The target is tRNA-specific adenosine deaminase.

Target sequence: MQTQNFSAEDEQFMRRAMQLAHQAELEGEVPVGAVLVRDGQIIAEGWNRSIITHDATAHAEIQVLRKAGQVVENYRLVDTTLYVTLEPCPMCAGALLHSRVRRIVFGAPDLKAGAAGTVLNLFESEAAYHYAQIEKGLLESECREQLQQFFRRRRQEIKEAKRQQQTDGGNQSETTSE

Starting binder sequence: SMAEELNERLEDVETGELINMSYDDLQGDLQLMILELNDEELQDFYAANGTETKVDLINALWEQVREIRAQQ

A model of the two together, with the target as the first chain:
């Protein structure tokens, strides 16, 4: 269910995050993308790169926070909004709190690791060091479909490879007849 | 239906059809299928697995998948 408090500008930023998620997909990564916005301007962009960089921490959110810290030359990213296509995991939730990101908007829930309300909520825990406003469901169906299409393609590739394996086995006698 | 697709996916795991699919990709695929279940389908899966939430359901199904894959 979508909330009624999202602006056209919010949607534009989430659609940019979805374009960045597509970049992750082109690199063979799970398609998650994020942008960080201050004063209506994107100050950093990022996408999931854990496999290609061999770095378990290289989630879209972490990539954005690292880039933003370099741009502003400060790890405190006050008065910013993060848009991310998938609910932050516990690692990213902690990083967002340390970074003082004020508003976090996410698209699809994460039933396995969602730390912004689905599995747990680190932003509302007594251990949270900073208040962050959490808003969920922006372009939720579209963000979810992007992930579904990625996994559908991976599954189809596995089935096609198995079918080719069966075809190659049937073609062996043809090569001996020529 | 999404319920038929989810059961087929679990059957594909059981038969080894998806042995080359990574654990992360398979888990991601399964949770997205749960998110698409309608209310009636979801209640059927809850009853069959002894769960009351989508989070508990994915964890129950994942435990089954992990045990199957460990023996393949």
């Amino acid at each position: 269910m979508q909330t009624q408090n999202f602006s056209a500008e919010d949607e534009q930023f989430m659609r940019r995050a979805m374009q960045l998620a597509h970049q992750a997909e082109l690199e063979g990564e799970v398609p998650v993308g994020a942008v960080l916005v201050r004063d209506g301007q994107i100050i950093a962009e990022g996408w999931n790169r854990s496999i290609i960089t061999h770095d378990a921490t290289a989630h879209a959110e972490i990539q954005v926070l690292r880039k933003a810290g370099q741009v502003v030359e400060n790890y405190r990213l006050v008065d910013t909004t993060l848009y991310v296509t998938l609910e932050p995991c516990p690692m990213c939730a902690g990083a967002l709190l340390h970074s003082r990101v004020r508003r976090i908007v996410f698209g699809a829930p994460d039933l396995k690791a969602g730390a912004a309300g689905t599995v747990l909520n680190l932003f509302e825990s007594e251990a949270a060091y900073h208040y962050a406003q959490i808003e969920k469901g922006l372009l939720e169906s579209e963000c979810r479909e992007q992930l579904q299409q990625f996994f559908r393609r991976r599954r189809q590739e596995i089935k096609e490879a198995k079918r080719q394996q069966q075809t190659d086995g049937g073609n062996q006698s043809e090569t001996t007849s020529e | 239906s999404m319920a038929e697709e989810l059961n087929e996916r679990l059957e594909d795991v059981e038969t080894g059809e998806l042995i080359n699919m990574s654990y992360d990709d398979l888990q991601g695929d399964l949770q997205l299928m749960i998110l698409e279940l309608n209310d009636e389908e979801l209640q059927d899966f809850y009853a069959a697995n002894g769960t009351e939430t989508k989070v508990d359901l994915i964890n129950a199904l994942w435990e089954q998948v992990r045990e199957i894959r460990a023996q393949q």

Every structure and outcome here is computed, so better and worse refer to predictions rather than measured affinities.

## Step 1: Q31->H

Q31, in the binder's second helix, hydrogen-bonds to target D110 and the backbone of L111, and also rests against L111. In the prediction, Q31->H renders the binder less potent at binding the target. Histidine yields no reliable pose, so its contacts are unknown, but a rigid ring may be unable to reproduce the amide's hydrogen bonds. The starting design remains the baseline.

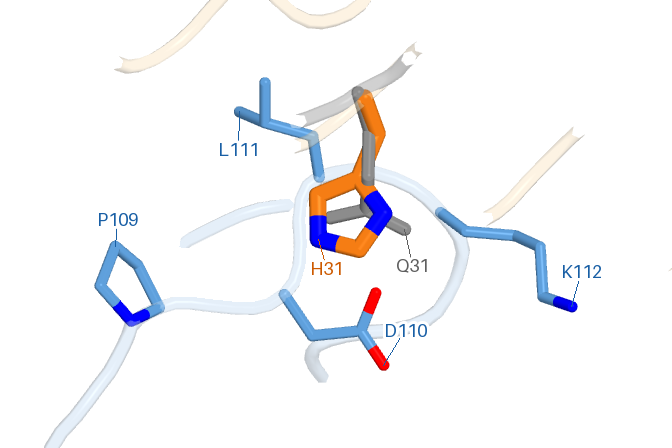
Q31->H beside target D110 and L111, with the old side chain gray, the new one orange and target residues blue. Only one of the repeated predictions is pictured each time, with dashes for its possible hydrogen bonds; the description keeps to bonds found in a majority of the models.

## Step 2: M21->Y

The binder's loop residue M21 leans on target I158. M21->Y brings essentially no change in predicted binding. Tyrosine reaches target R154 and R155 as well as I158, but the binder shifts, gaining salt bridges from its E5 while losing some packing by its L32 and I34. These changes may cancel out. M21 stays.

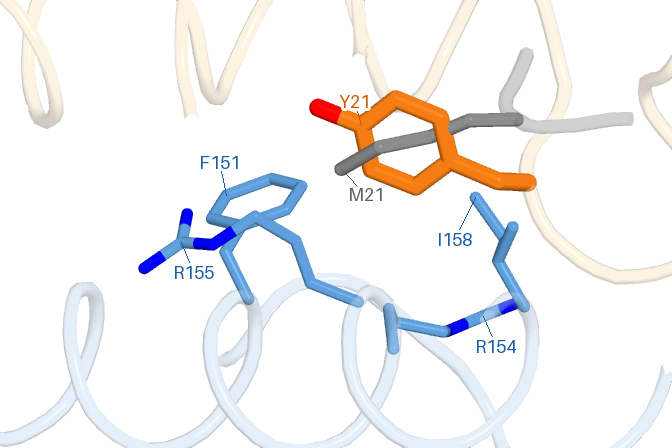
M21->Y with target F151, R154, R155 and I158.

## Step 3: I58->Y

I58, in the binder's fourth helix, touches target L111. The binder is modified through I58->Y, and its predicted affinity rises. Tyrosine keeps the contact with L111 and adds target K112, probably because a broad ring covers more of this loop and can lie along the lysine's hydrocarbon stem. Y58 joins the baseline.

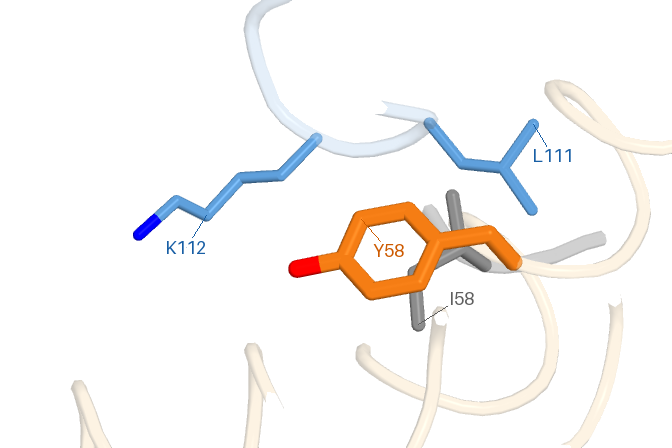
I58->Y with target L111 and K112.

## Step 4: L32->F

L32, in the binder's second helix, sits against L147 and F151 of a target helix. With L32->F, computed affinity goes up sharply. Phenylalanine retains both partners and also meets target L86 and Q148. The likely explanation is that a longer nonpolar side chain fills this largely hydrophobic site more completely. F32 is carried forward.

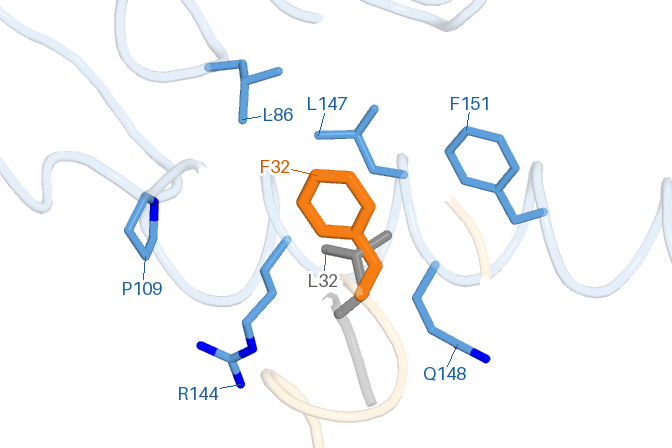
L32->F among target L86, L147, Q148 and F151.

## Step 5: G16->W

G16 lies in a binder loop and only grazes target K162. Predicted binding after G16->W is far worse than that of the baseline. Tryptophan lies against target I158, K159 and K162, yet binder E5 loses its salt bridges to target R152 and R155. A bulky residue in place of flexible glycine may strain the loop and disturb the neighboring helix. G16 is kept.

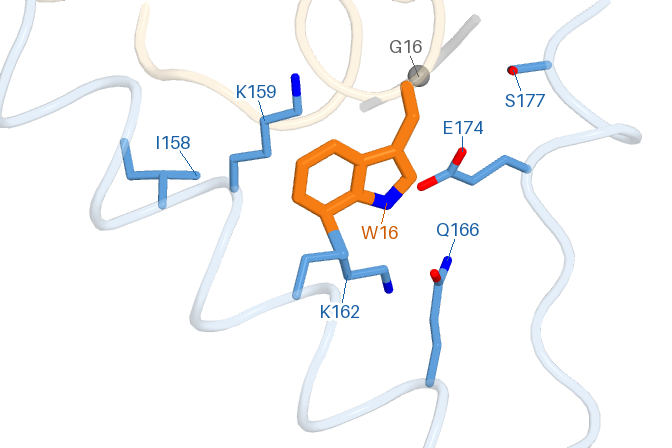
G16->W near target I158, K159 and K162.

## Step 6: D25->K

D25, in the binder's second helix, touches target R154 and forms a salt bridge with it. D25->K is predicted to render the binder much less potent at binding the target. Lysine still touches R154, but the salt bridge is gone. Putting a positive charge beside arginine probably turns attraction into repulsion. The baseline keeps D25.

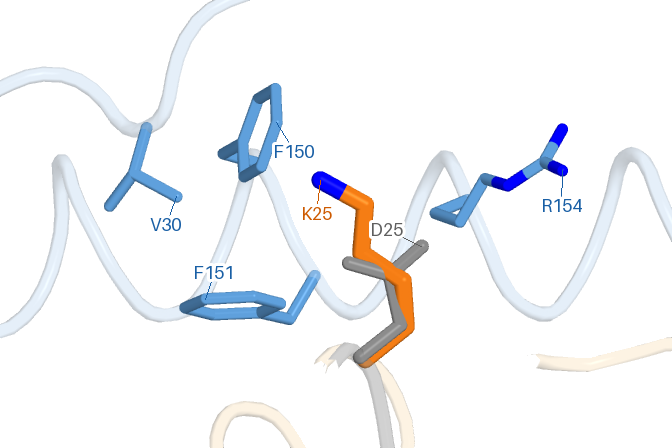
D25->K with target F150, F151 and R154.

## Step 7: N20->L

The binder's loop residue N20 contacts target I158. N20->L gives a worse binder in the prediction. Leucine settles against target K162 instead, while binder M2 and M33 lose their respective contacts with target Q148 and R155. Asparagine may support a loop shape that leucine does not, although the contacts leave the cause uncertain. The replacement is dropped.

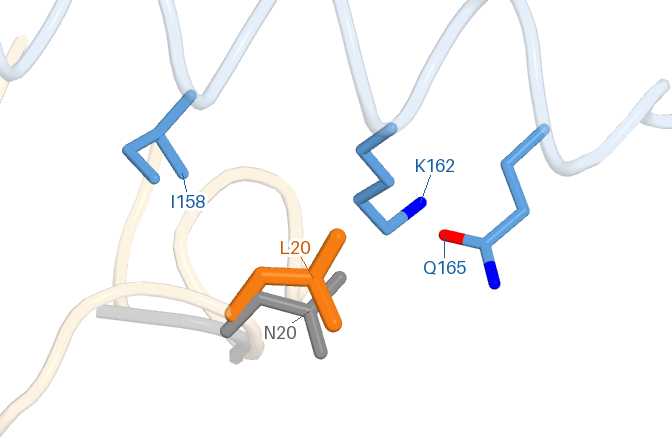
N20->L with target I158, K162 and Q165.

## Step 8: D25->Y

Binder D25, the salt-bridge partner of target R154, now gives way to an aromatic residue. With the binder modified through D25->Y, its predicted affinity falls steeply. Tyrosine spreads across target F150, F151 and R154 but cannot form the salt bridge, and binder E5 loses its own bridge to target R155. Since lysine and tyrosine both fare badly here, the negative charge appears to matter more than added packing. D25 stays.

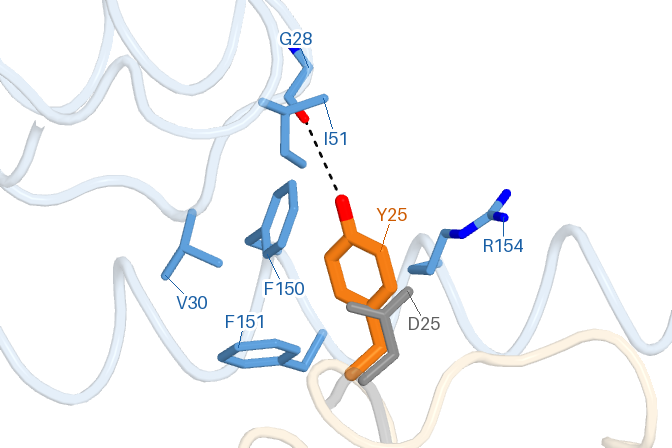
D25->Y with target F150, F151 and R154.

## Step 9: L35->M

L35, in the binder's second helix, nestles among target P109, L111 and R144, and its backbone hydrogen-bonds to R144. After L35->M, computed affinity is down by a wide margin. Methionine touches the same residues, while binder E36 moves its salt bridge from target R144 to R152. The contacts do not readily explain so large a loss, though leucine's branched shape may fit more snugly. L35 is retained.

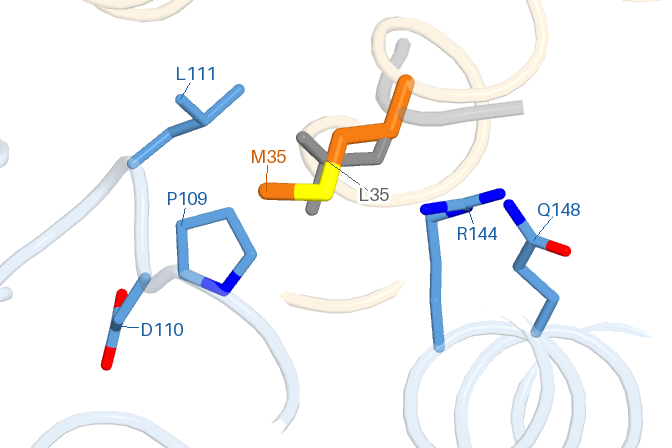
L35->M among target P109, L111 and R144.

## Step 10: M2->L and E36->R

M2, in the binder's first helix, touches target Q148. E36, in its second, contacts target R144 and Q148, forming a salt bridge with R144 while lying close to the like-charged E145. Modelled binding after M2->L and E36->R is far worse than that of the baseline.

L2 makes no lasting target contact. R36 still touches R144 and Q148 and hydrogen-bonds to the latter, but both it and binder R9 now lie near target R152. Crowded positive charges are a plausible cause, though the two replacements cannot be judged separately. Neither is kept.

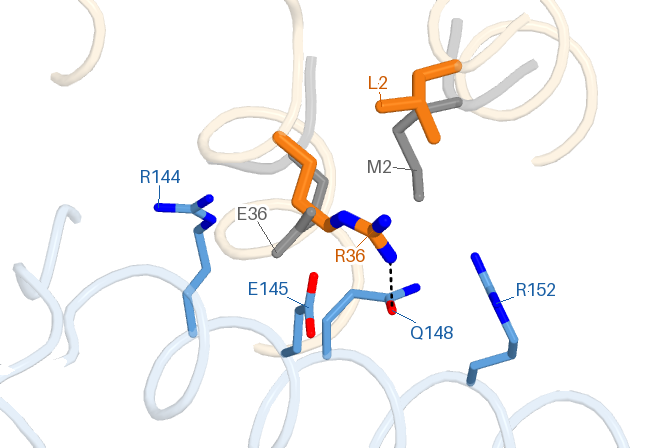
M2->L and E36->R with target R144, E145, Q148 and R152.

## Step 11: F32->G and M33->S

Binder F32 occupies the site lined by target L86, L147, Q148 and F151, and its neighbor M33 touches target R155. Together, F32->G and M33->S make for a worse predicted binder. Each new residue merely brushes Q148. Lost hydrophobic packing is the likely cost, and glycine may also loosen the helix, but the share due to each replacement is unknown. The baseline is unchanged.

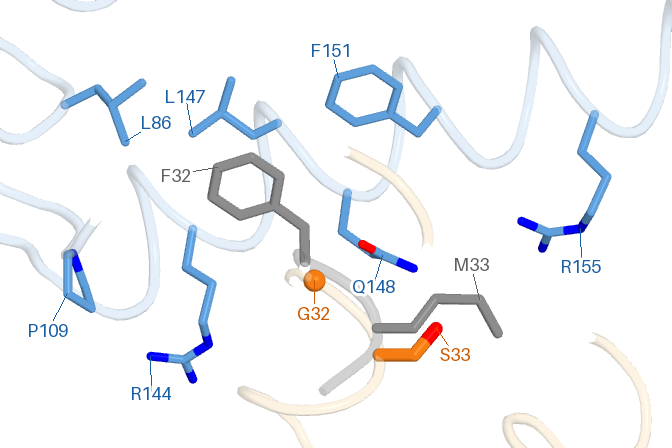
F32->G and M33->S with target L86, L147, Q148, F151 and R155.

## Step 12: R9->K and E36->G

R9, in the binder's first helix, lies against target R155 despite their shared charge. Binder E36 touches target Q148 and pairs with R144, close to the acidic E145. The binder is modified through R9->K and E36->G, and its expected affinity rises.

K9 still touches R155, without the close approach of like charges, and G36 hardly reaches R144 or Q148. Relief of repulsion at either site may outweigh the lost salt bridge, but neither replacement can take the credit alone. Both enter the baseline.

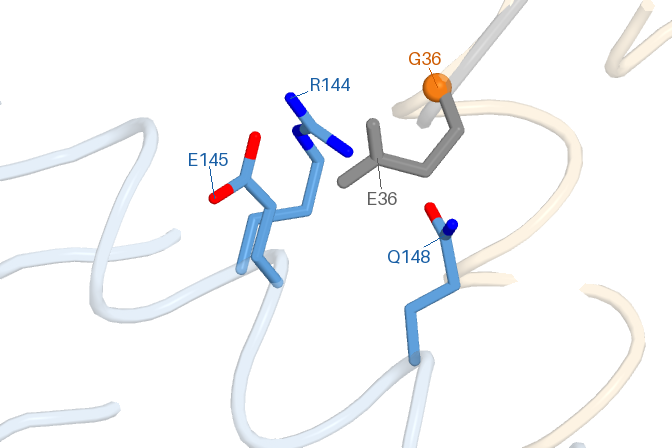
E36->G with target R144, E145 and Q148.

## Step 13: F32->M

Binder F32 still contacts target L86, L147, Q148 and F151. With F32->M, computed affinity is about flat. Methionine gives up L86, picks up target R144 and keeps the rest. This suggests that the site rewards a nonpolar side chain with more reach than leucine, whether or not it is aromatic. F32 remains in the baseline.

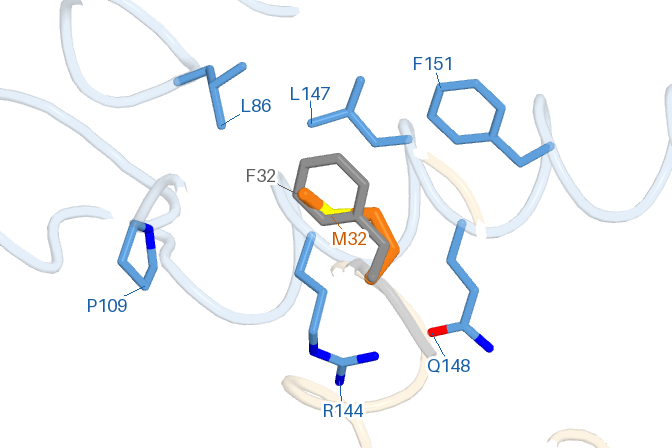
F32->M among target L86, R144, L147, Q148 and F151.

## Step 14: G36->A

Binder G36 has only glancing contact with target R144 and Q148. Predicted binding after G36->A is on par with that of the baseline. Alanine's methyl group meets R144, while binder M2 loses target Q148 and the charge of binder K9 comes close to target R155. These small changes may offset one another, leaving either small residue acceptable. G36 stays.

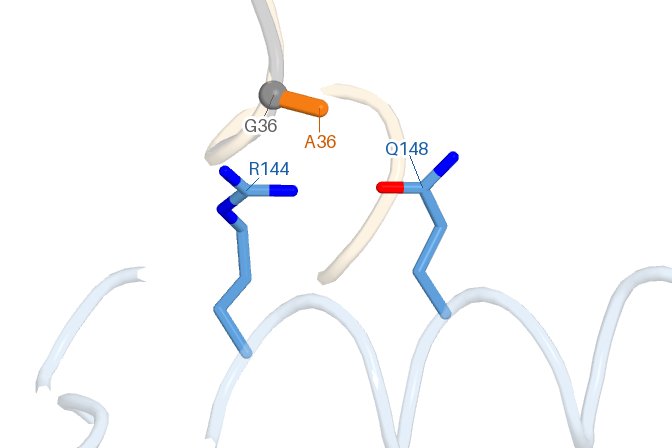
G36->A with target R144 and Q148.

## Step 15: D29->H

D29, in the binder's second helix, rests against target F151 and R155 and forms a salt bridge with R155. D29->H renders the modelled binder far less potent at binding the target. Histidine only skims target F151, R152 and R155, and the binder changes position. Its E17 now pairs with R155, but its E5 loses the bridges to R152 and R155. Aspartate probably helps hold the binder in register along this basic helix, and it is kept.

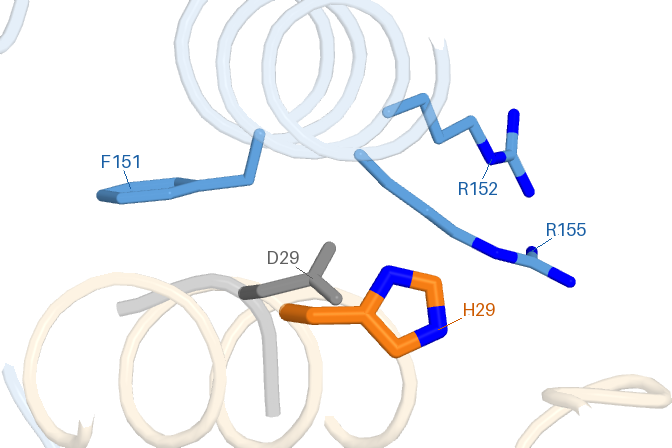
D29->H with target F151, R152 and R155.

## Step 16: Y58->F

Binder Y58 lies against target L111 and K112. Y58->F produces no appreciable change in predicted binding. Phenylalanine keeps both contacts, which suggests that the ring supplies the advantage over isoleucine and the hydroxyl adds little. The baseline retains Y58.

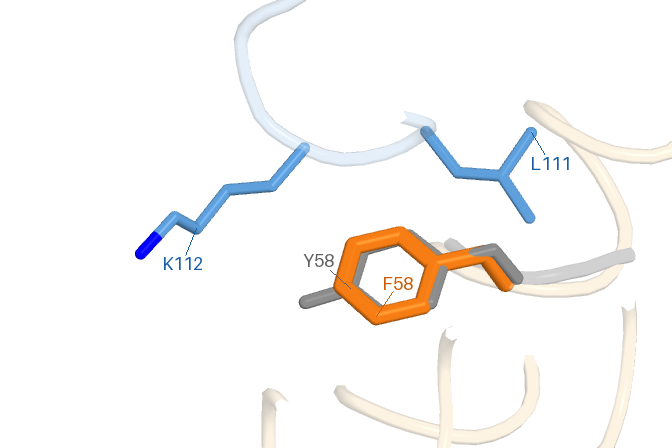
Y58->F with target L111 and K112.

## What the predictions favor

The best design carries I58->Y, L32->F, R9->K and E36->G. It is predicted to bind far better than the starting design, and its interface is modelled with confidence.

Final binder sequence: SMAEELNEKLEDVETGELINMSYDDLQGDLQFMILGLNDEELQDFYAANGTETKVDLYNALWEQVREIRAQQ

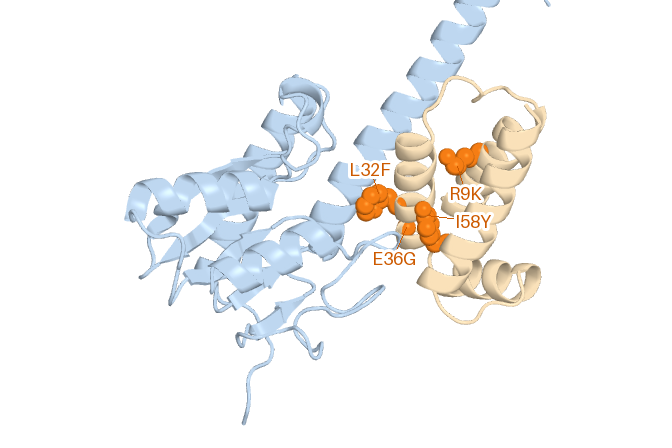
The final complex, with the target pale blue, the binder pale orange and side chains that differ from the start as orange spheres.

The predictions favor a binder whose second helix supplies a well-fitted hydrophobic center. Position 32 does best with a long nonpolar side chain, phenylalanine or methionine, against target L147 and F151. Position 35 strongly prefers leucine to methionine beside target P109, L111 and R144. At the target loop from D110 to K112, the favored binder residues are a hydrogen-bonding glutamine at 31 and an aromatic ring at 58.

Along the target's basic helix, the predictions favor acidic partners: binder D25 for target R154 and binder D29 for target R155. The best design also pairs its E5 with target R152 and R155, and its E8 and D12 with target K159, although no step tests those positions directly. Glycine or alanine suits binder position 36 when position 9 is lysine.

The predictions argue against adding positive charge near the target's arginines, stripping the side chains from binder positions 32 and 33 together, and placing bulky hydrophobic residues at loop positions 16 and 20. They also disfavor trading the salt bridge at position 25 for broader packing, so a side chain that touches more of this target is not necessarily a better one.